Engineer: The target is the tyrosine/serine protein phosphatase from Crocodylidpoxvirus.

Target sequence: MGGKSNLYRDLILMSTDTRAAFLPTEITQVTKNIYLGGYDNVSSGEFRRHGFAYILNLSQMAYRAEGVKVISLNVEDSPRQNISQYFKRFNALLDHCEKSDKKILVHCVAGVNRSGAAVLSYLISKKPEDVDMLIYFLFIYHLLKRKRGAFVENAAFREQIVSYYVA

Starting nanobody sequence: QVQLQESGGGLVQAGGSLRLSCAASGSTSRLLSMDWDRQAPGKQRELVATIAVQGILDYADSVKGRFTISRDNAKNTVYLQMNSLKPEDTAVYYCNAIRYTGGSLLPNYWGQGTQVTVSS

Analyst: All structures and effects discussed here are computed predictions, assessed at the interface, rather than measurements.

Engineer: Numbering each chain sequentially, binder G55 in CDR2 just grazes target V30, T31 and K32. What does G55E do?

Analyst: The predicted effect is negative, so the starting design remains the reference, our best so far. Glutamate only brushes the same residues, while binder R30 shifts from target P128 toward D130. These contacts don't clearly explain the drop.

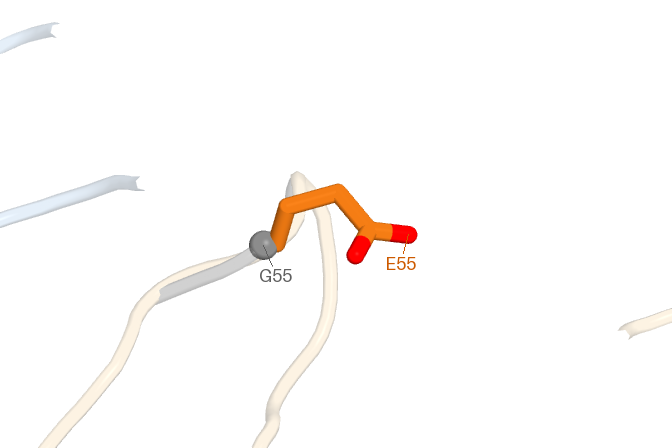
G55E, with the old side chain gray and the new one orange; target residues are blue in close-ups, but none is near enough here. In every panel, a dashed line is a polar contact in that particular model; the description keeps to bonds found in a majority of the models.

Engineer: Binder V53, also in CDR2, rests against target Y136 and F139. How does V53M fare?

Analyst: It ranks lower. Methionine keeps target Y136 and reaches P128 but leaves F139, which binder A52 now touches. Binder L105 also loses target I135. The longer side chain may fit less neatly beside the aromatic rings.

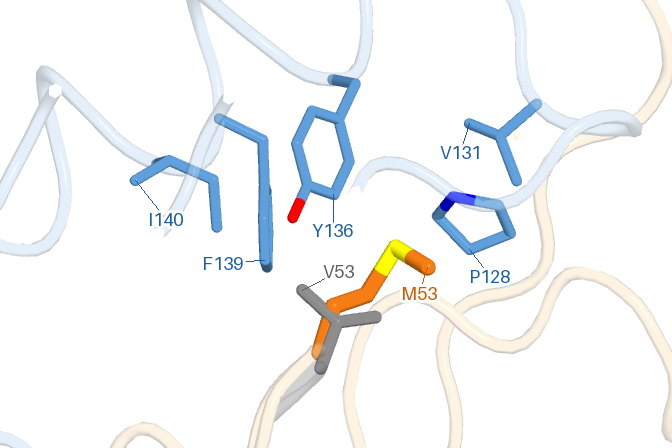
V53M with target P128, Y136 and F139.

Engineer: What about S104L in CDR3, where serine has no stable contact with the target?

Analyst: That substitution is expected to help, and the variant becomes the reference. Leucine makes no lasting contact either, so the contacts leave the gain unexplained.

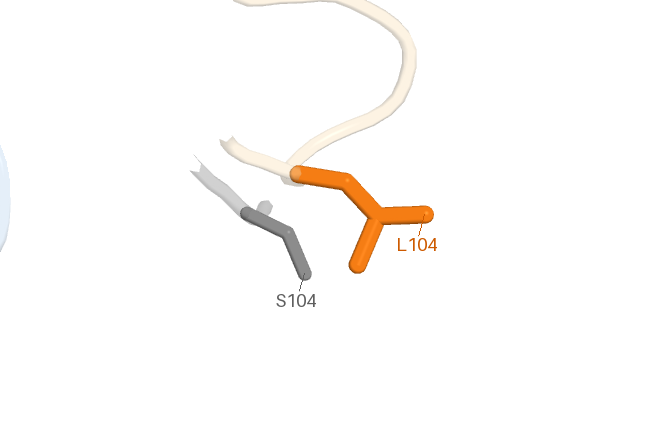
S104L, with no target residue near enough to draw.

Engineer: Binder Q54 in CDR2 lies against target L123 and K126, hydrogen bonding to Y136 and the K126 backbone. What happens with Q54L?

Analyst: It is expected to hurt and is not kept. Leucine preserves the packing but cannot form those hydrogen bonds, a plausible cost in this background. Binder A52 gains target F139, but binder I56 and L57 lose target I140 and T31, respectively.

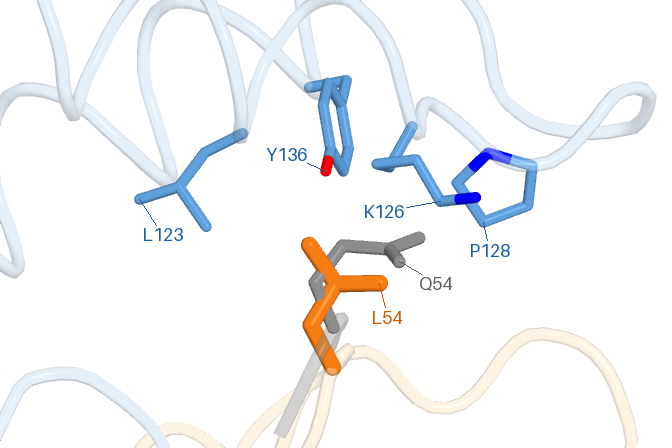
Q54L with target L123, K126, P128 and Y136.

Engineer: And Q54L/G55D/L105R? Binder Q54 has those same contacts, G55 skims target V30, T31 and K32, and binder L105 in CDR3 touches target I135.

Analyst: This variant ranks higher and becomes the reference. Binder L54 again packs without hydrogen bonds, D55 grazes target V30 and T31, and binder R105 has no stable partner. Binder L104 takes over target I135, and binder A52 replaces V53 against target F139. Binder R30 leaves target P128 and leans on D130 without its former salt bridge.

The repacking may offset the lost bonds. Since Q54L alone ranks lower, G55D, L105R or the combination presumably matters, but no single substitution can be credited.

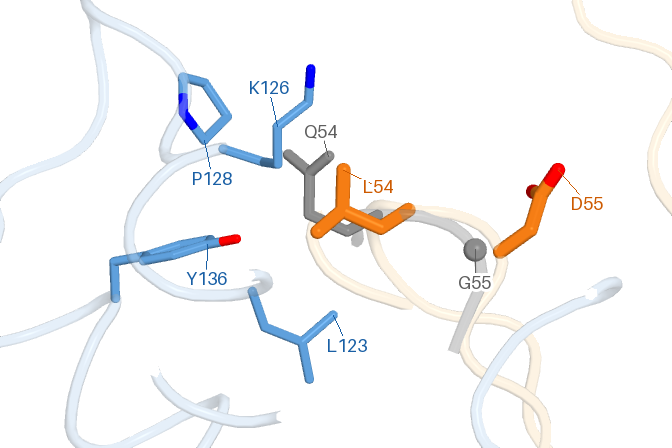
Q54L and G55D with target L123, K126, P128 and Y136.

Engineer: In this reference, the backbone of binder L57 in CDR2 hydrogen bonds to target K147. What does L57I change?

Analyst: The predicted effect is positive, and I57 joins the reference. The backbone bond persists and no contact is added. Isoleucine's beta branching might favor the local backbone shape, though the contacts themselves give no reason.

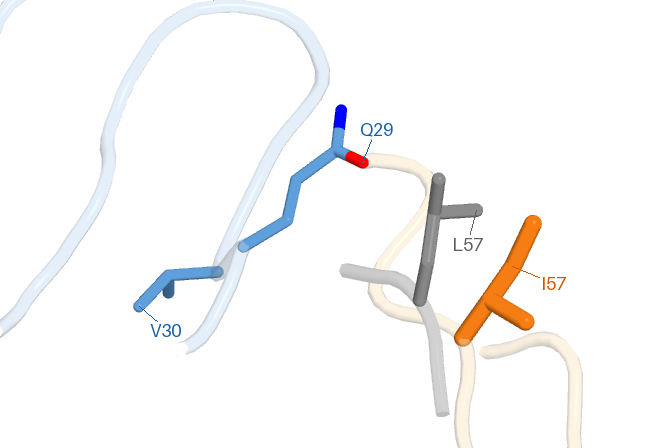
L57I with target Q29 and V30.

Engineer: In CDR1, binder R30 touches target D130, and binder L32 meets target V131 and F139. Binder L54 sits against target L123 and K126. How does R30S/L32V/L54T compare?

Analyst: It ranks far lower. The nanobody can't be placed reliably, so its new contacts are unknown. Shortening all these side chains may remove too much packing, but their individual effects can't be separated.

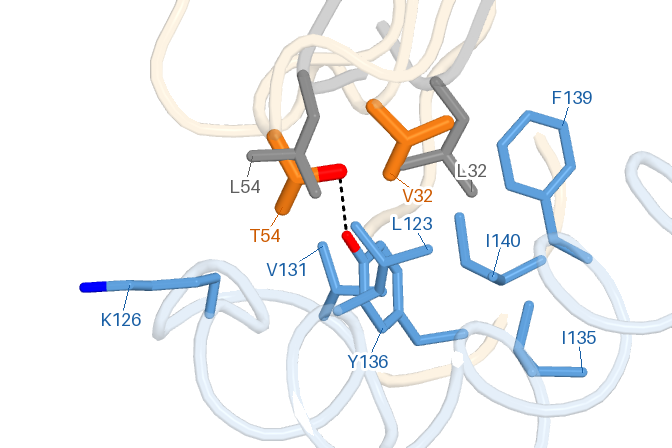
L54T and L32V with target L123, K126, V131 and F139.

Engineer: Binder T101 in CDR3 has no consistent target contact. What is predicted for T101V?

Analyst: A large negative effect. Valine has no stable contact either, yet binder R30, L32 and I98 lose target D130, V131 and F139, respectively. The substitution swaps a hydroxyl for a methyl, so that hydroxyl may help hold the loops in position.

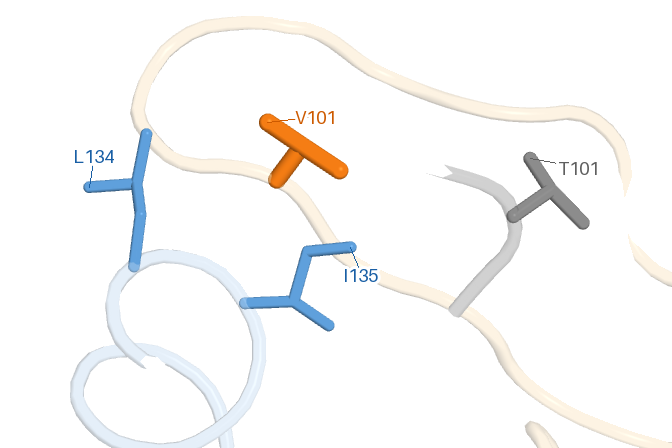
T101V with target L134 and I135, the old binder overlaid on the new pose.

Engineer: What about R30N alone, where the binder's arginine leans on target D130?

Analyst: The predicted effect is neutral, and the reference keeps R30. Asparagine only brushes target D130, which suggests that arginine's packing there contributes little in this background.

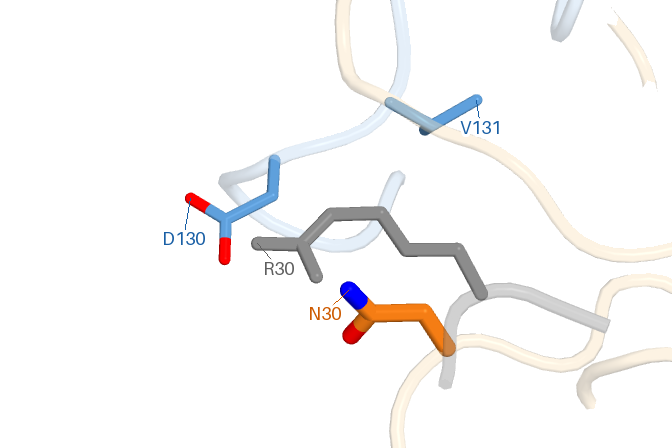
R30N with target D130 and V131.

Engineer: Binder L104 now lies against target L134 and I135. How does L104N rank?

Analyst: Lower than the reference. Asparagine keeps just a faint contact with target I135. Binder L32 and I98 lose target V131 and F139, and binder T50 loses a hydrogen bond to target R146. A polar amide probably suits this hydrophobic stretch of helix less well than leucine.

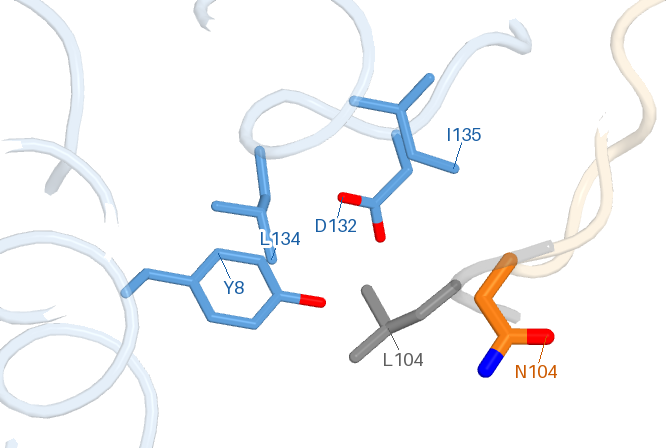
L104N with target Y8, D132, L134 and I135.

Engineer: Binder S29 in CDR1 has no regular partner on the target. What does S29R do?

Analyst: The ranking is essentially unchanged, and S29 stays. Arginine finds no lasting partner either, consistent with a position outside the interface.

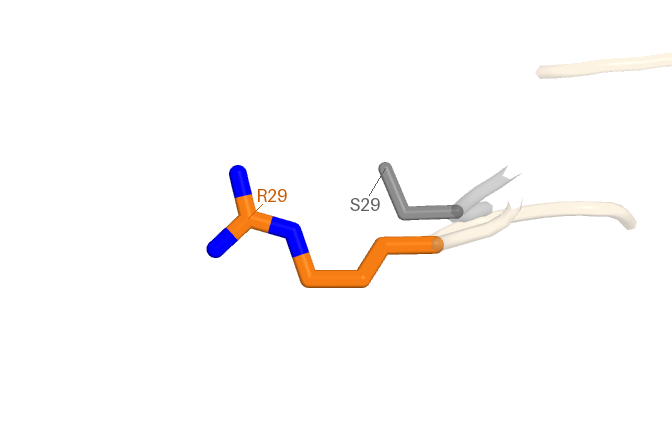
S29R, with no target residue close enough to show.

Engineer: Binder A52 in CDR2 sits against target F139. What happens with A52I?

Analyst: It is expected to hurt badly, and the prediction settles on no trustworthy arrangement of the complex. Alanine may occupy a space beside the ring that is too tight for isoleucine, though there are no dependable new contacts to confirm that.

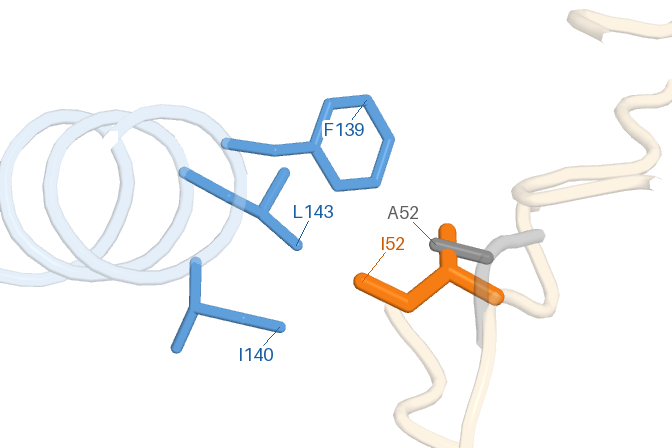
A52I with target F139, I140 and L143.

Engineer: Binder Y100 in CDR3 spans target D130, V131, D132 and I135. How does Y100S fare?

Analyst: The predicted effect is negative. Serine retains only target V131, and binder I98 loses target F139. Serine seems too small to cover both the target's loop and the adjoining helix.

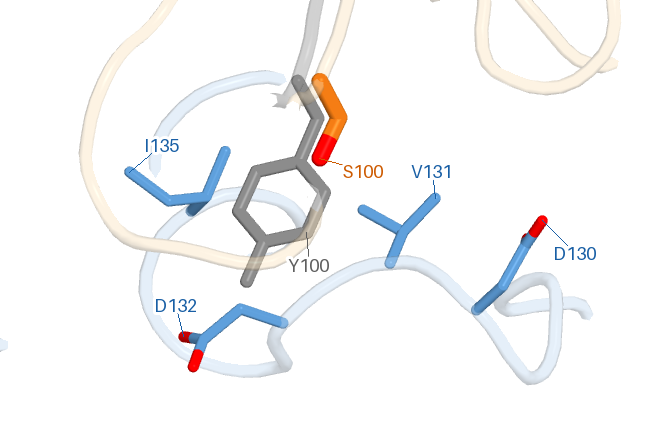
Y100S with target D130, V131, D132 and I135.

Engineer: And Y100L, replacing the same tyrosine on that patch?

Analyst: That ranks far below the reference. Leucine also holds only target V131, while binder L32, T50 and I98 lose their contacts with target V131, R146 and F139, respectively. Hydrophobicity alone apparently can't replace tyrosine's broad ring and polar tip.

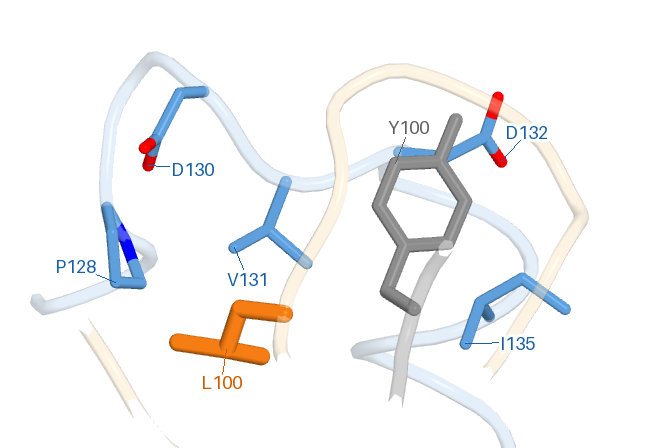
Y100L with target D130, V131, D132 and I135.

Engineer: Binder L32 touches target V131 and F139, binder T50 in CDR2 hydrogen bonds to target R146, and binder L54 meets target L123 and K126. What about L32R/T50S/L54I?

Analyst: The predicted effect is strongly negative, with the nanobody's placement too uncertain to read contacts. Putting a charge against hydrophobic target V131 and F139 could be costly, but the other substitutions may also be responsible.

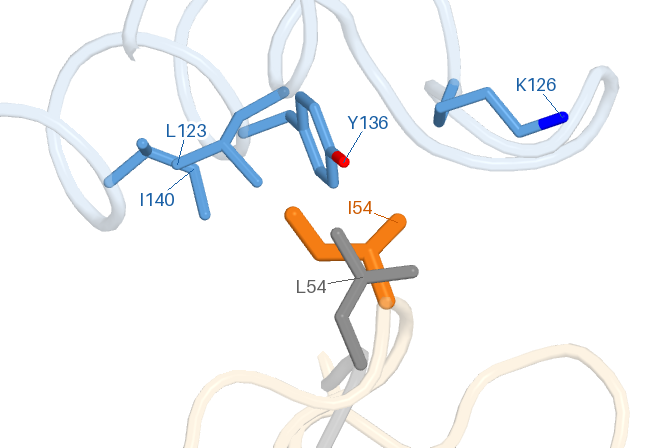
L54I with target L123, K126, Y136 and I140.

Engineer: Binder L106 in CDR3 rests on target I135. What does L106E do?

Analyst: It is expected to hurt considerably. Glutamate makes no stable contact, and binder I98 and L104 come away from target F139 and L134. A carboxylate is probably a poor match for this nonpolar surface, and the disturbance seems to spread along CDR3.

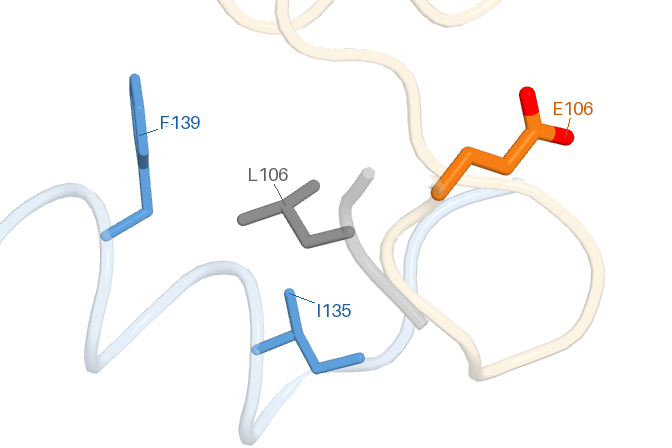
L106E with target I135 and F139.

Engineer: Binder I98 in CDR3 lies against target F139. How does I98K compare?

Analyst: It ranks higher, so K98 enters the reference. Lysine only grazes target F139 and gains no salt bridge, so the contacts don't account for the improvement. Close hydrophobic packing from this position appears dispensable.

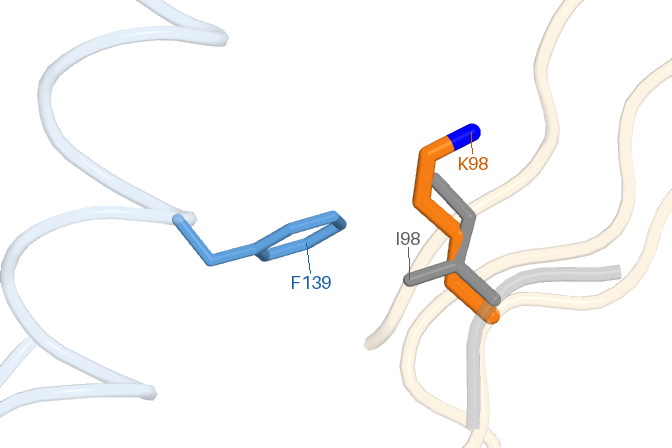
I98K with target F139.

Engineer: Binder Y100 still covers target D130, V131, D132 and I135. What is predicted for Y100K?

Analyst: A much lower rank. Lysine touches target P128, D130 and V131 and forms a salt bridge with D130, but gives up D132 and I135. Binder R30 loses target D130 and V131, and binder L104 loses target Y8. As with serine and leucine, losing tyrosine's coverage is the likely cost, and the new charge pair doesn't appear to repay it.

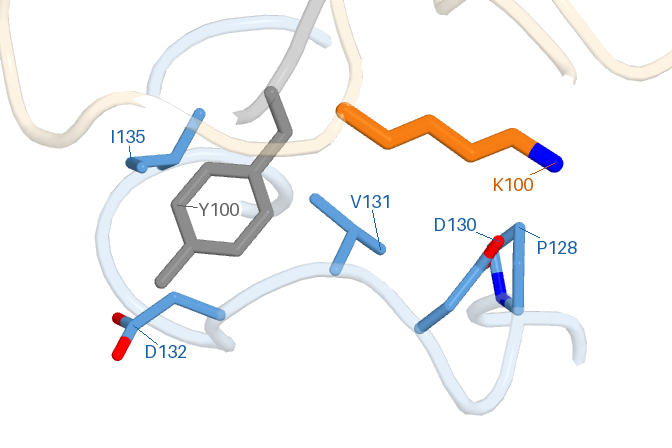
Y100K with target P128, D130, V131, D132 and I135.

Engineer: Which variant is best overall?

Analyst: Q54L/G55D/L57I/I98K/S104L/L105R ranks far above the starting design, and its interface is predicted with confidence.

Its sequence is: QVQLQESGGGLVQAGGSLRLSCAASGSTSRLLSMDWDRQAPGKQRELVATIAVLDIIDYADSVKGRFTISRDNAKNTVYLQMNSLKPEDTAVYYCNAKRYTGGLRLPNYWGQGTQVTVSS

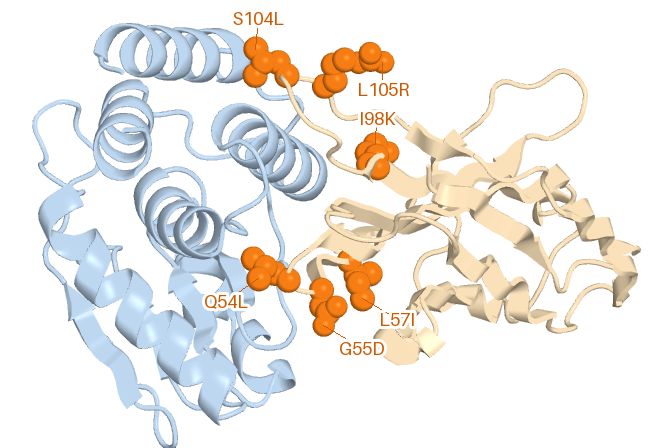
The whole final complex, with the target pale blue, the binder pale orange and side chains that differ from the start as orange spheres.

Engineer: What does this target want from a binder?

Analyst: The predictions favor hydrophobic coverage of its helices, with polar contacts alongside. Binder L32, S33 and A52 gather around target F139, and position 52 seems to need a small side chain. Binder L54 meets target L123 and K126, while binder I56 covers target L123, L143 and L144. The backbone of binder I57 hydrogen bonds to target K147, and the acidic binder D58 pairs with target R146 and K147. Binder positions 33, 56 and 58 are never varied, so their roles rest on modelled contacts alone.

In CDR3, the predictions favor tyrosine at 100, spanning target D130 to D132 and I135, and leucines at 104 and 106, against target Y8, L134 and I135. They also prefer binder I57, K98 and T101 for less evident reasons, and support L54 only in combination with D55 and R105.

They argue against added bulk at binder position 52, methionine at 53, valine at 101, polar replacements for the leucines at 104 and 106, and trading away Y100, even for a salt bridge.